The starting design was a 65-residue minibinder modelled against profilin, a eukaryotic actin-binding protein. It sat on the target with two helices and the loop between them. The first helix lay against helical parts of profilin, while the loop and second helix covered an adjoining surface of strands and loops. All structures and binding effects described here were computed, and none was measured in a laboratory.

Target sequence: MSGWDAWNAHVLAIKDIQGGGIFTLEGATCAQSGLTVTAPEIKAIVSGLSGAGMSSLTIGGKKFMLLRTDGDSLQARAGPAPACVFKTKTLLLVAVGKDGATAEVLSVGLGKVAEMLTQQNL

Starting binder sequence: SNEKERYALIAAAIESFSKKEAFKFLKKLFKNGVISKKQFRMFEKIVKTKDTPEGQKLIKKLINQ

Structure prediction before any mutation:
């Protein structure tokens, strides 16, 4: 198990999560499980967070409608399934909840992992 | 302790990435002050030799320290 898999275990521990991953801002995968996110998908999300006028995003080939963003994070939904993204200086964290998962629980949990990585200067 | 873990994470990334993607990640780390110029030069050398038995041994040593 790589050190990145251990970090992604924190993401995967979020209640009712379907899958999660940690990526570089250029789209390389540090770790992911329960998802099949691609480099183009990551690059599009990073661009959209930088104010490129994003209304939807694709995660693992599935379209999510953007609900809100503050430039470093976003919340989105594909029907009953919430998704959340956090961006650090060097990384992008992605989480998708199971159908009916609580969006706030997902975003609070992912935000805690992003903060832990930021404290590592990442 | 944080520096040790950070080195292990960077080495794990270098191990799994292509040379091109590893260089991109190192440049981002350096630009954002995550690693020093000396550390960047060290990891750059490791990336250049990652596909050799010697490079792989060094990468695994950094991961498992």

In the binder's first helix, L9 rested on target G3, W4 and W7, while N2, E5 and R6 formed hydrogen bonds around target Q120. From the loop, binder F17 reached target T24, A28 and T29. In the second helix, binder F25 lay on target T24 and L91, binder K24 and K28 met target E26, and binder L29 and N32 touched target T90 and K89, respectively. Mutations were made only in the binder, and each candidate was built from and compared with the best design so far, called the working design.

The first candidate, F17Y, added a hydroxyl to the loop phenylalanine that covered target T24, A28 and T29. Predicted binding suffered severely, and no reliable bound arrangement emerged. Tyrosine keeps the aromatic ring but needs extra room and a hydrogen-bonding partner at its tip, and this patch may have offered neither.

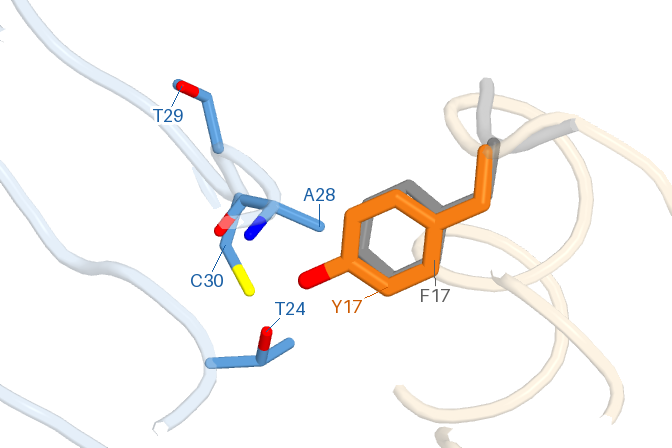
F17Y laid onto the earlier pose near target T24, A28, T29 and C30, with the old side chain gray, the new one orange and target residues blue. Throughout, dashed lines are the polar contacts of just the one model drawn; only those that persist from model to model count as bonds in the text.

A13V/F25Y enlarged a first-helix alanine that grazed target W4 and added a hydroxyl to the second-helix ring lying on target T24 and L91. The model suggested that the pair left affinity far lower than before, and it could not place the binder with confidence. Valine might have crowded W4, or the hydroxyl might have been buried against nonpolar surface, but the two effects could not be separated.

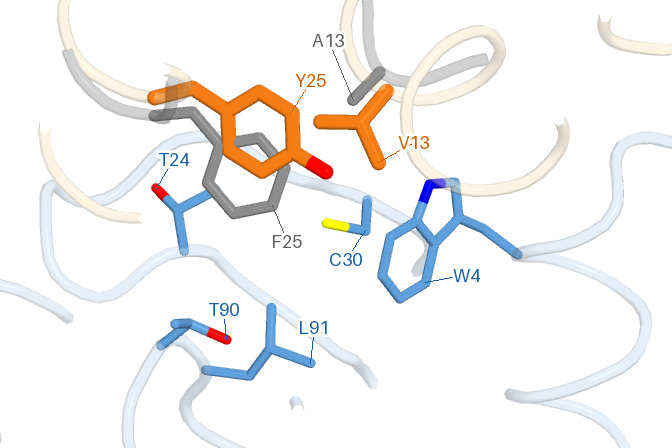
A13V/F25Y laid onto the earlier pose, with target W4, T24, C30, T90 and L91.

V34S replaced a loop valine that only brushed target T90, N121 and L122. For binding to the target, it was predicted to be inconsequential, and it was not kept. The serine hydrogen-bonded to the backbone of target N121, and binder N32 and G33 gained hydrogen bonds nearby. However, binder R6 lost its bond to the target Q120 backbone and binder K28 its salt bridge with target E26, so gains and losses may have cancelled.

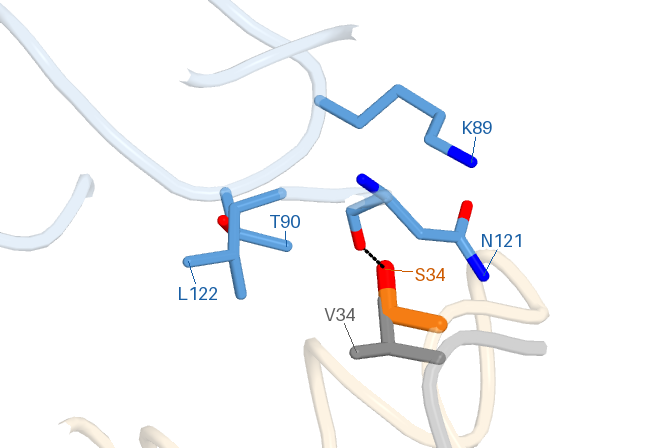
V34S beside target K89, T90, N121 and L122.

L29S shortened the second-helix leucine that leaned on target T90. The computed verdict was a major impairment, with no dependable pose. Leucine can cover the methyl group of a threonine and shield it from water. Serine, being small, polar and less favorable in a helix, probably removed that cover and may also have loosened the binder's fold.

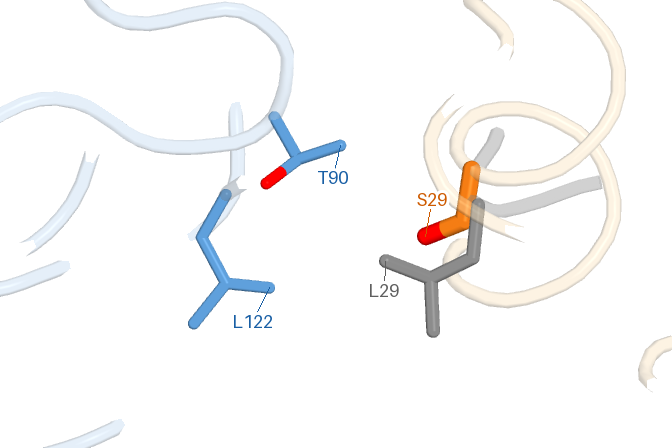
L29S with target T90 and L122.

E5W introduced an indole in place of the first-helix glutamate that lay against target W7 and hydrogen-bonded to both W7 and Q120. Here predicted binding fell sharply, and the model settled on no convincing complex. Tryptophan cannot accept hydrogen bonds as a carboxylate does, and its bulk may have been hard to fit between these two target residues.

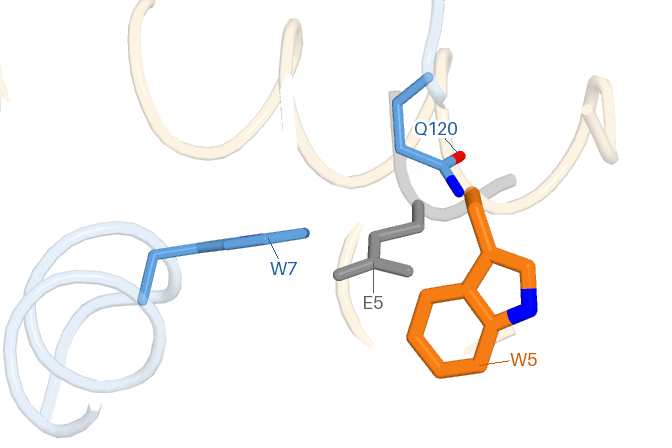
E5W next to target W7 and Q120.

K24E reversed the charge of a second-helix residue that touched target E26. The model suggested that this left affinity higher than before, and the candidate became the working design. The new glutamate still lay against E26, bringing like charges close together, while binder E21 gained contact with target A28. The local chemistry did not explain the improvement, although the added contact hinted at a small change in how the helix sat.

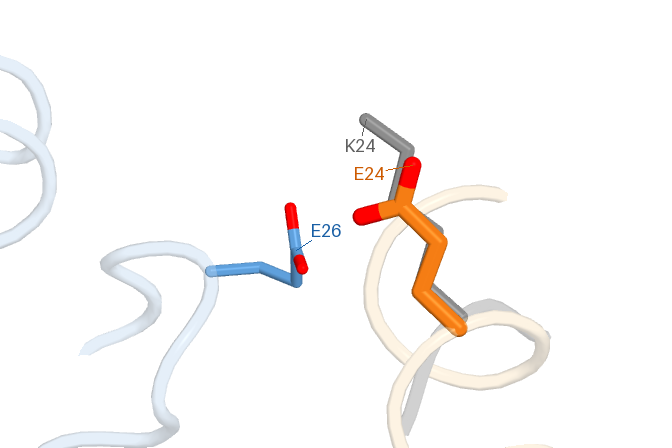
K24E alongside target E26.

L9W enlarged the first-helix leucine that nestled against target G3, W4 and W7 and whose backbone hydrogen-bonded to W4. For binding, the mutation was predicted to be very harmful, leaving the binder without a credible position. A glycine flanked by tryptophans can form a shallow nonpolar recess. An indole was probably too large for it and may have held the helix away from the target.

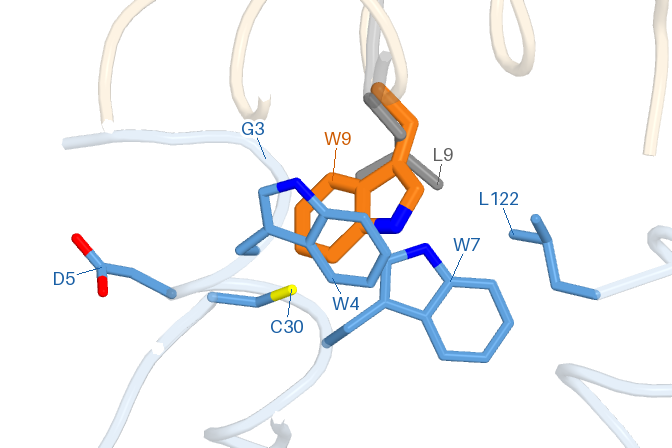
L9W laid onto the earlier pose among target G3, W4, D5, W7, C30 and L122.

N32K lengthened the second-helix residue that touched target K89 and gave it a positive charge. The calculation indicated an improvement, and N32K joined K24E in the working design. The lysine contacted target T90 as well as K89. Its long aliphatic stem plausibly provided more packing surface, while its flexibility could let the charged end point away from the target's own lysine.

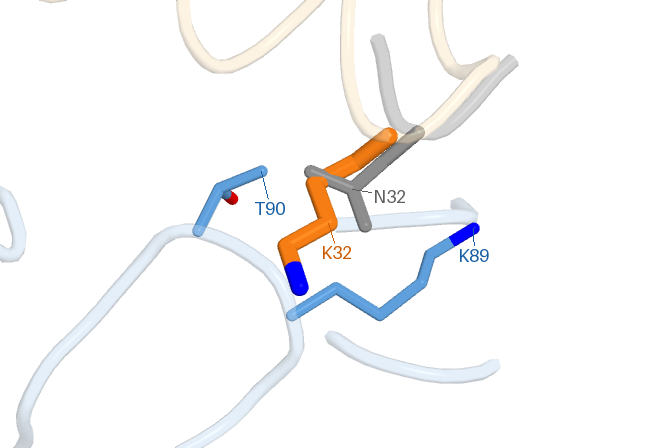
N32K against target K89 and T90.

L9I/E21F exchanged the leucine on target G3, W4 and W7 for its isomer and put an aromatic ring in place of the second-helix glutamate on target A28. With this pair, predicted binding deteriorated greatly, and no trustworthy pose was found. Isoleucine branches closer to the backbone and might have fitted the recess poorly, while phenylalanine might have been too bulky beside A28. Either mutation, or both, could have been responsible.

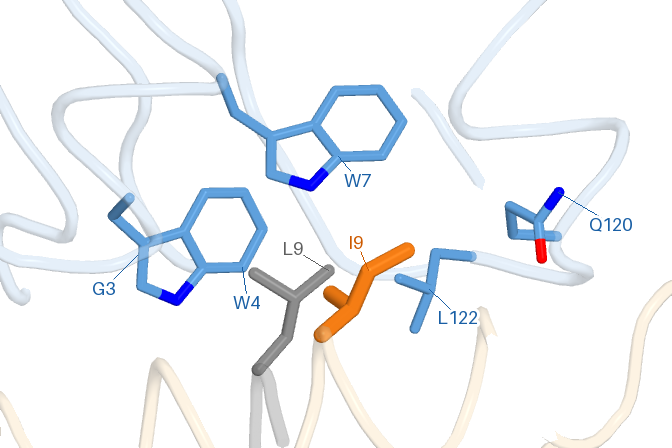
L9I with target G3, W4, W7, Q120 and L122.

N2D placed a negative charge near the start of the first helix, where the asparagine of the working design rested against target Q120. Modelled affinity came out lower than before, and asparagine was retained. The aspartate kept the contact and even formed a hydrogen bond to Q120, so the contacts alone did not account for the loss. The cost of partly removing a carboxylate from water may have outweighed the new bond.

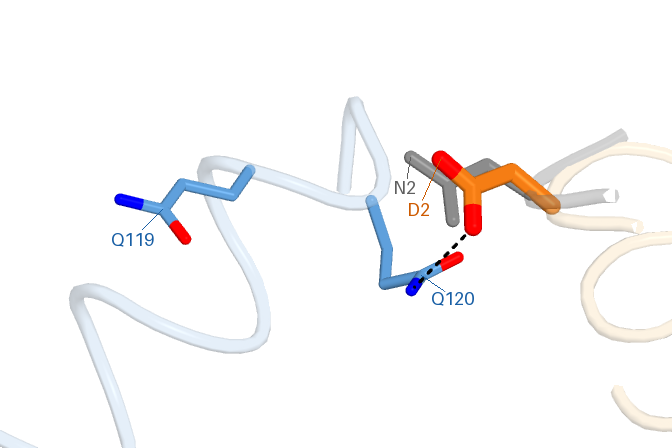
N2D near target Q119 and Q120.

E5N/F17Y shortened and neutralized the glutamate bonded to target W7 and Q120, and again hydroxylated the loop ring, which now touched target C30 as well as T24, A28 and T29. The combination was predicted to be highly damaging to binding and gave no well-defined complex. Because F17Y alone had done as much in the starting design, this candidate revealed little about asparagine at binder position 5.

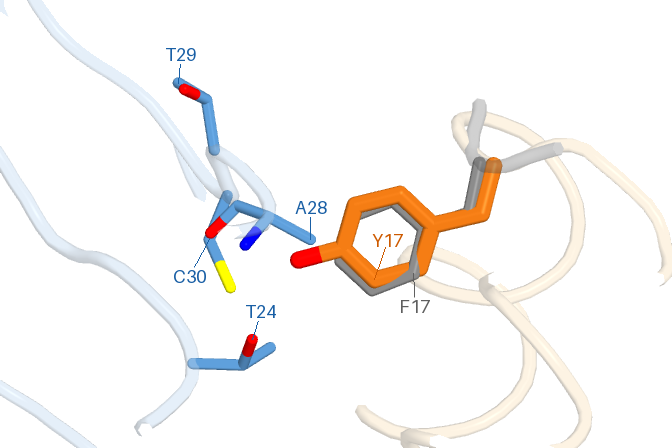
F17Y laid onto the earlier pose, with target T24, A28, T29 and C30.

A13M extended the first-helix alanine that made only slight contact with target W4. The prediction was a severe impairment, and the binder's placement became uncertain. The alanine's sparse contact evidently did not imply spare room. The likeliest reading, consistent with the earlier candidate containing A13V, was that a small side chain let this helix approach the target closely.

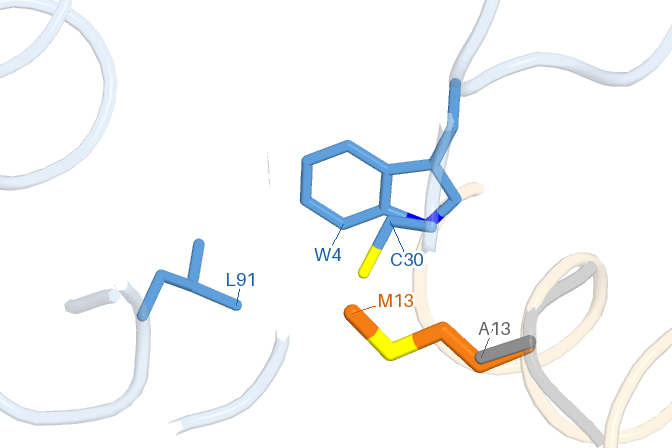
A13M near target W4, C30 and L91.

E5W/L9F put aromatic rings at both the glutamate bonded to target W7 and Q120 and the leucine seated on target G3, W4 and W7. Predicted binding again suffered heavily, with no reliable docking. E5W had already produced such a loss alone, so the contribution of L9F remained unknown. Adding rings opposite the target's tryptophans had so far brought no sign of useful stacking.

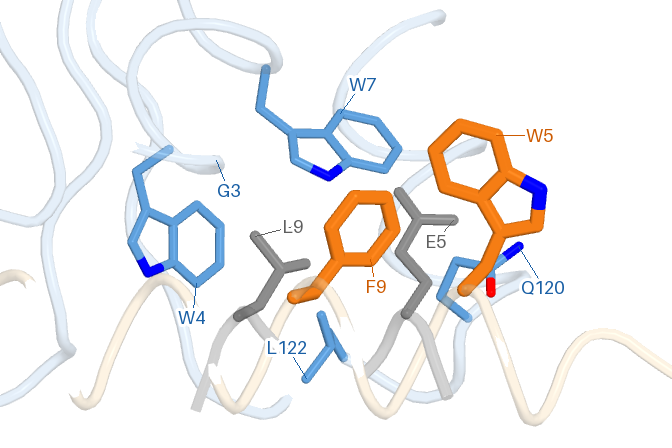
E5W/L9F facing target G3, W4, W7, Q120 and L122.

E21Q removed the charge from the second-helix residue on target A28 while preserving its size. The model left affinity about where it was, and the working design did not change. Glutamine kept the contact with A28, although binder N2 lost touch with target Q120. An alanine side chain offers no charged partner, so the contact probably relied on the methylene groups common to glutamate and glutamine.

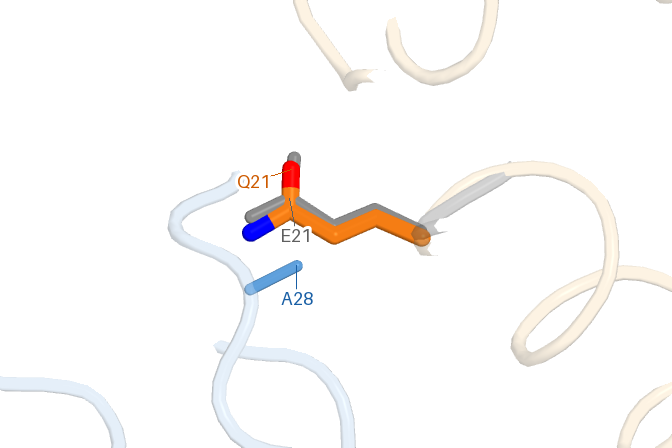
E21Q beside target A28.

V34Q put a longer polar residue at the loop position that skimmed target K89, T90, N121 and L122. For binding, it was predicted to be harmful, and it was set aside. Like the earlier serine, glutamine hydrogen-bonded to the target N121 backbone, while binder R6 lost its bond to the target Q120 backbone, this time touching N121. That shared exchange could not explain why glutamine fared worse. Its length, or the intervening changes in the working design, might have mattered.

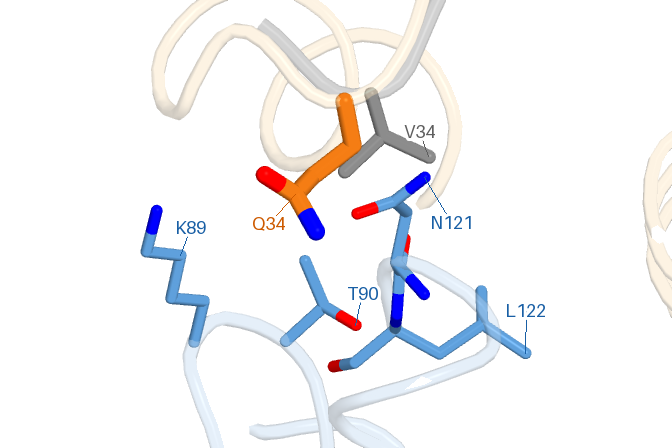
V34Q with target K89, T90, N121 and L122.

E21Q/K28T combined the amide substitution opposite target A28 with shortening of a second-helix lysine that touched target L25 and T90 and formed a salt bridge with target E26. Computed binding improved, and both mutations entered the working design. Binder Q21 stayed on A28, while binder T28 hydrogen-bonded to E26 and remained against T90. Since E21Q alone had made little difference to the same design, K28T was the likelier source of the gain, although the two might have cooperated. Threonine offers a hydroxyl and a methyl group with little flexibility to lose on binding, which may have been worth more than an exposed salt bridge.

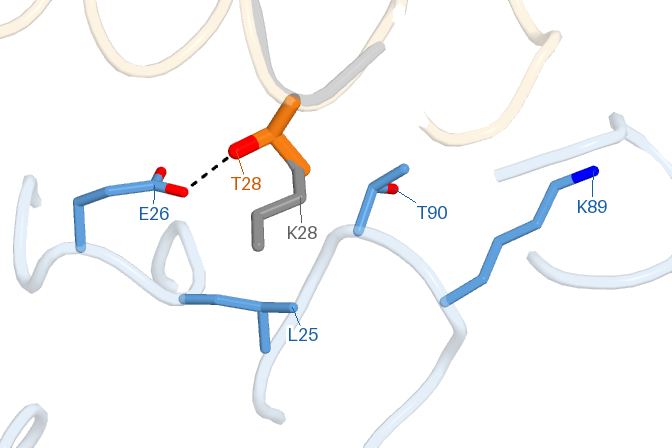
K28T among target L25, E26, K89 and T90.

E5P introduced proline into the first helix at the glutamate that hydrogen-bonded to target W7 and Q120. Predicted binding declined, though less drastically than it had with tryptophan, and the mutation was dropped. Proline made neither bond and only grazed Q120, while binder N2 lost its contact with Q120 and binder R6 gained one with target L122. The missing bonds probably contributed to the decline, and the compact ring may have avoided the crowding that tryptophan risked.

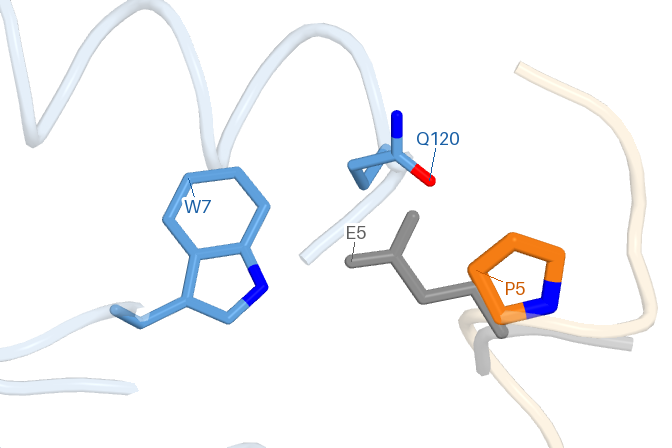
E5P next to target W7 and Q120.

E5R/A12P reversed the charge of that same glutamate and placed proline farther along the helix, at an alanine in faint contact with target W4. The model suggested that the pair left affinity far lower than before, and neither was kept. Arginine merely brushed target Q120, and proline only skimmed target S2, G3 and W4. Binder R6 also lost its bond to the Q120 backbone, and binder L9 lost contact with G3. Arginine cannot replace a hydrogen-bond acceptor and proline can distort a helix, but their shares of the loss were not resolved.

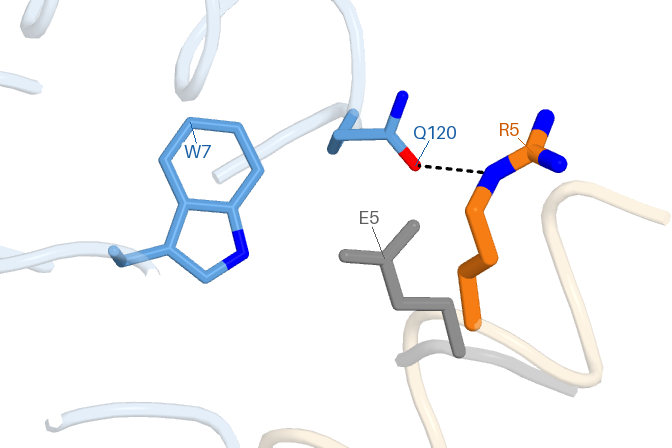
E5R with target W7 and Q120.

The best design overall therefore carried E21Q/K24E/K28T/N32K, all in the second helix. Its interface was modelled with confidence, and its predicted binding was far better than that of the starting design.

Final binder sequence: SNEKERYALIAAAIESFSKKQAFEFLKTLFKKGVISKKQFRMFEKIVKTKDTPEGQKLIKKLINQ

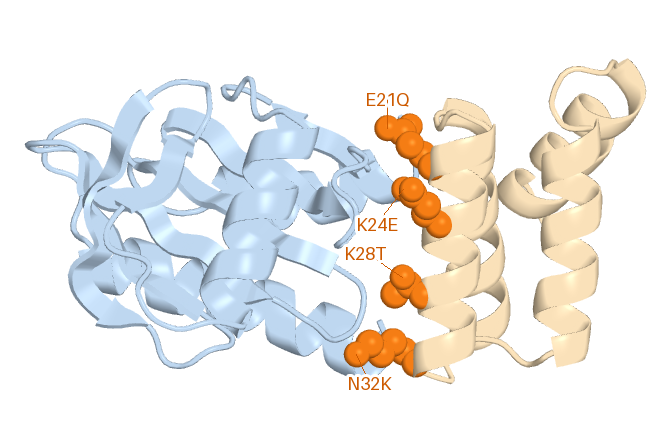
The whole final complex, with the target pale blue, the binder pale orange and side chains that differ from the start as orange spheres.

Taken together, the predictions favored a binder that preserved its closely fitted nonpolar side chains: L9 on target G3, W4 and W7, F17 on target T24, A28, T29 and C30, and L29 on target T90, with a small A13 near target W4. Binder F25, on target T24 and L91, appeared to belong to this group, although it was never changed alone. Around target Q120, the predictions favored a neutral N2 and a glutamate at binder position 5 that also bonded to target W7, with binder R6 reaching the Q120 backbone. In the second helix, they favored a short hydrogen-bonding threonine at position 28 for target E26, a long lysine at 32 across target K89 and T90, glutamate over lysine at 24, and either glutamate or glutamine at 21. They argued against added bulk at binder positions 5, 9 and 13, a hydroxyl on the ring at 17, and a small polar residue at 29. Neither charge pairing nor a new hydrogen bond was a dependable guide, since like charges were accepted near target E26 and K89, whereas new bonds from binder positions 2 and 34 brought no predicted gain.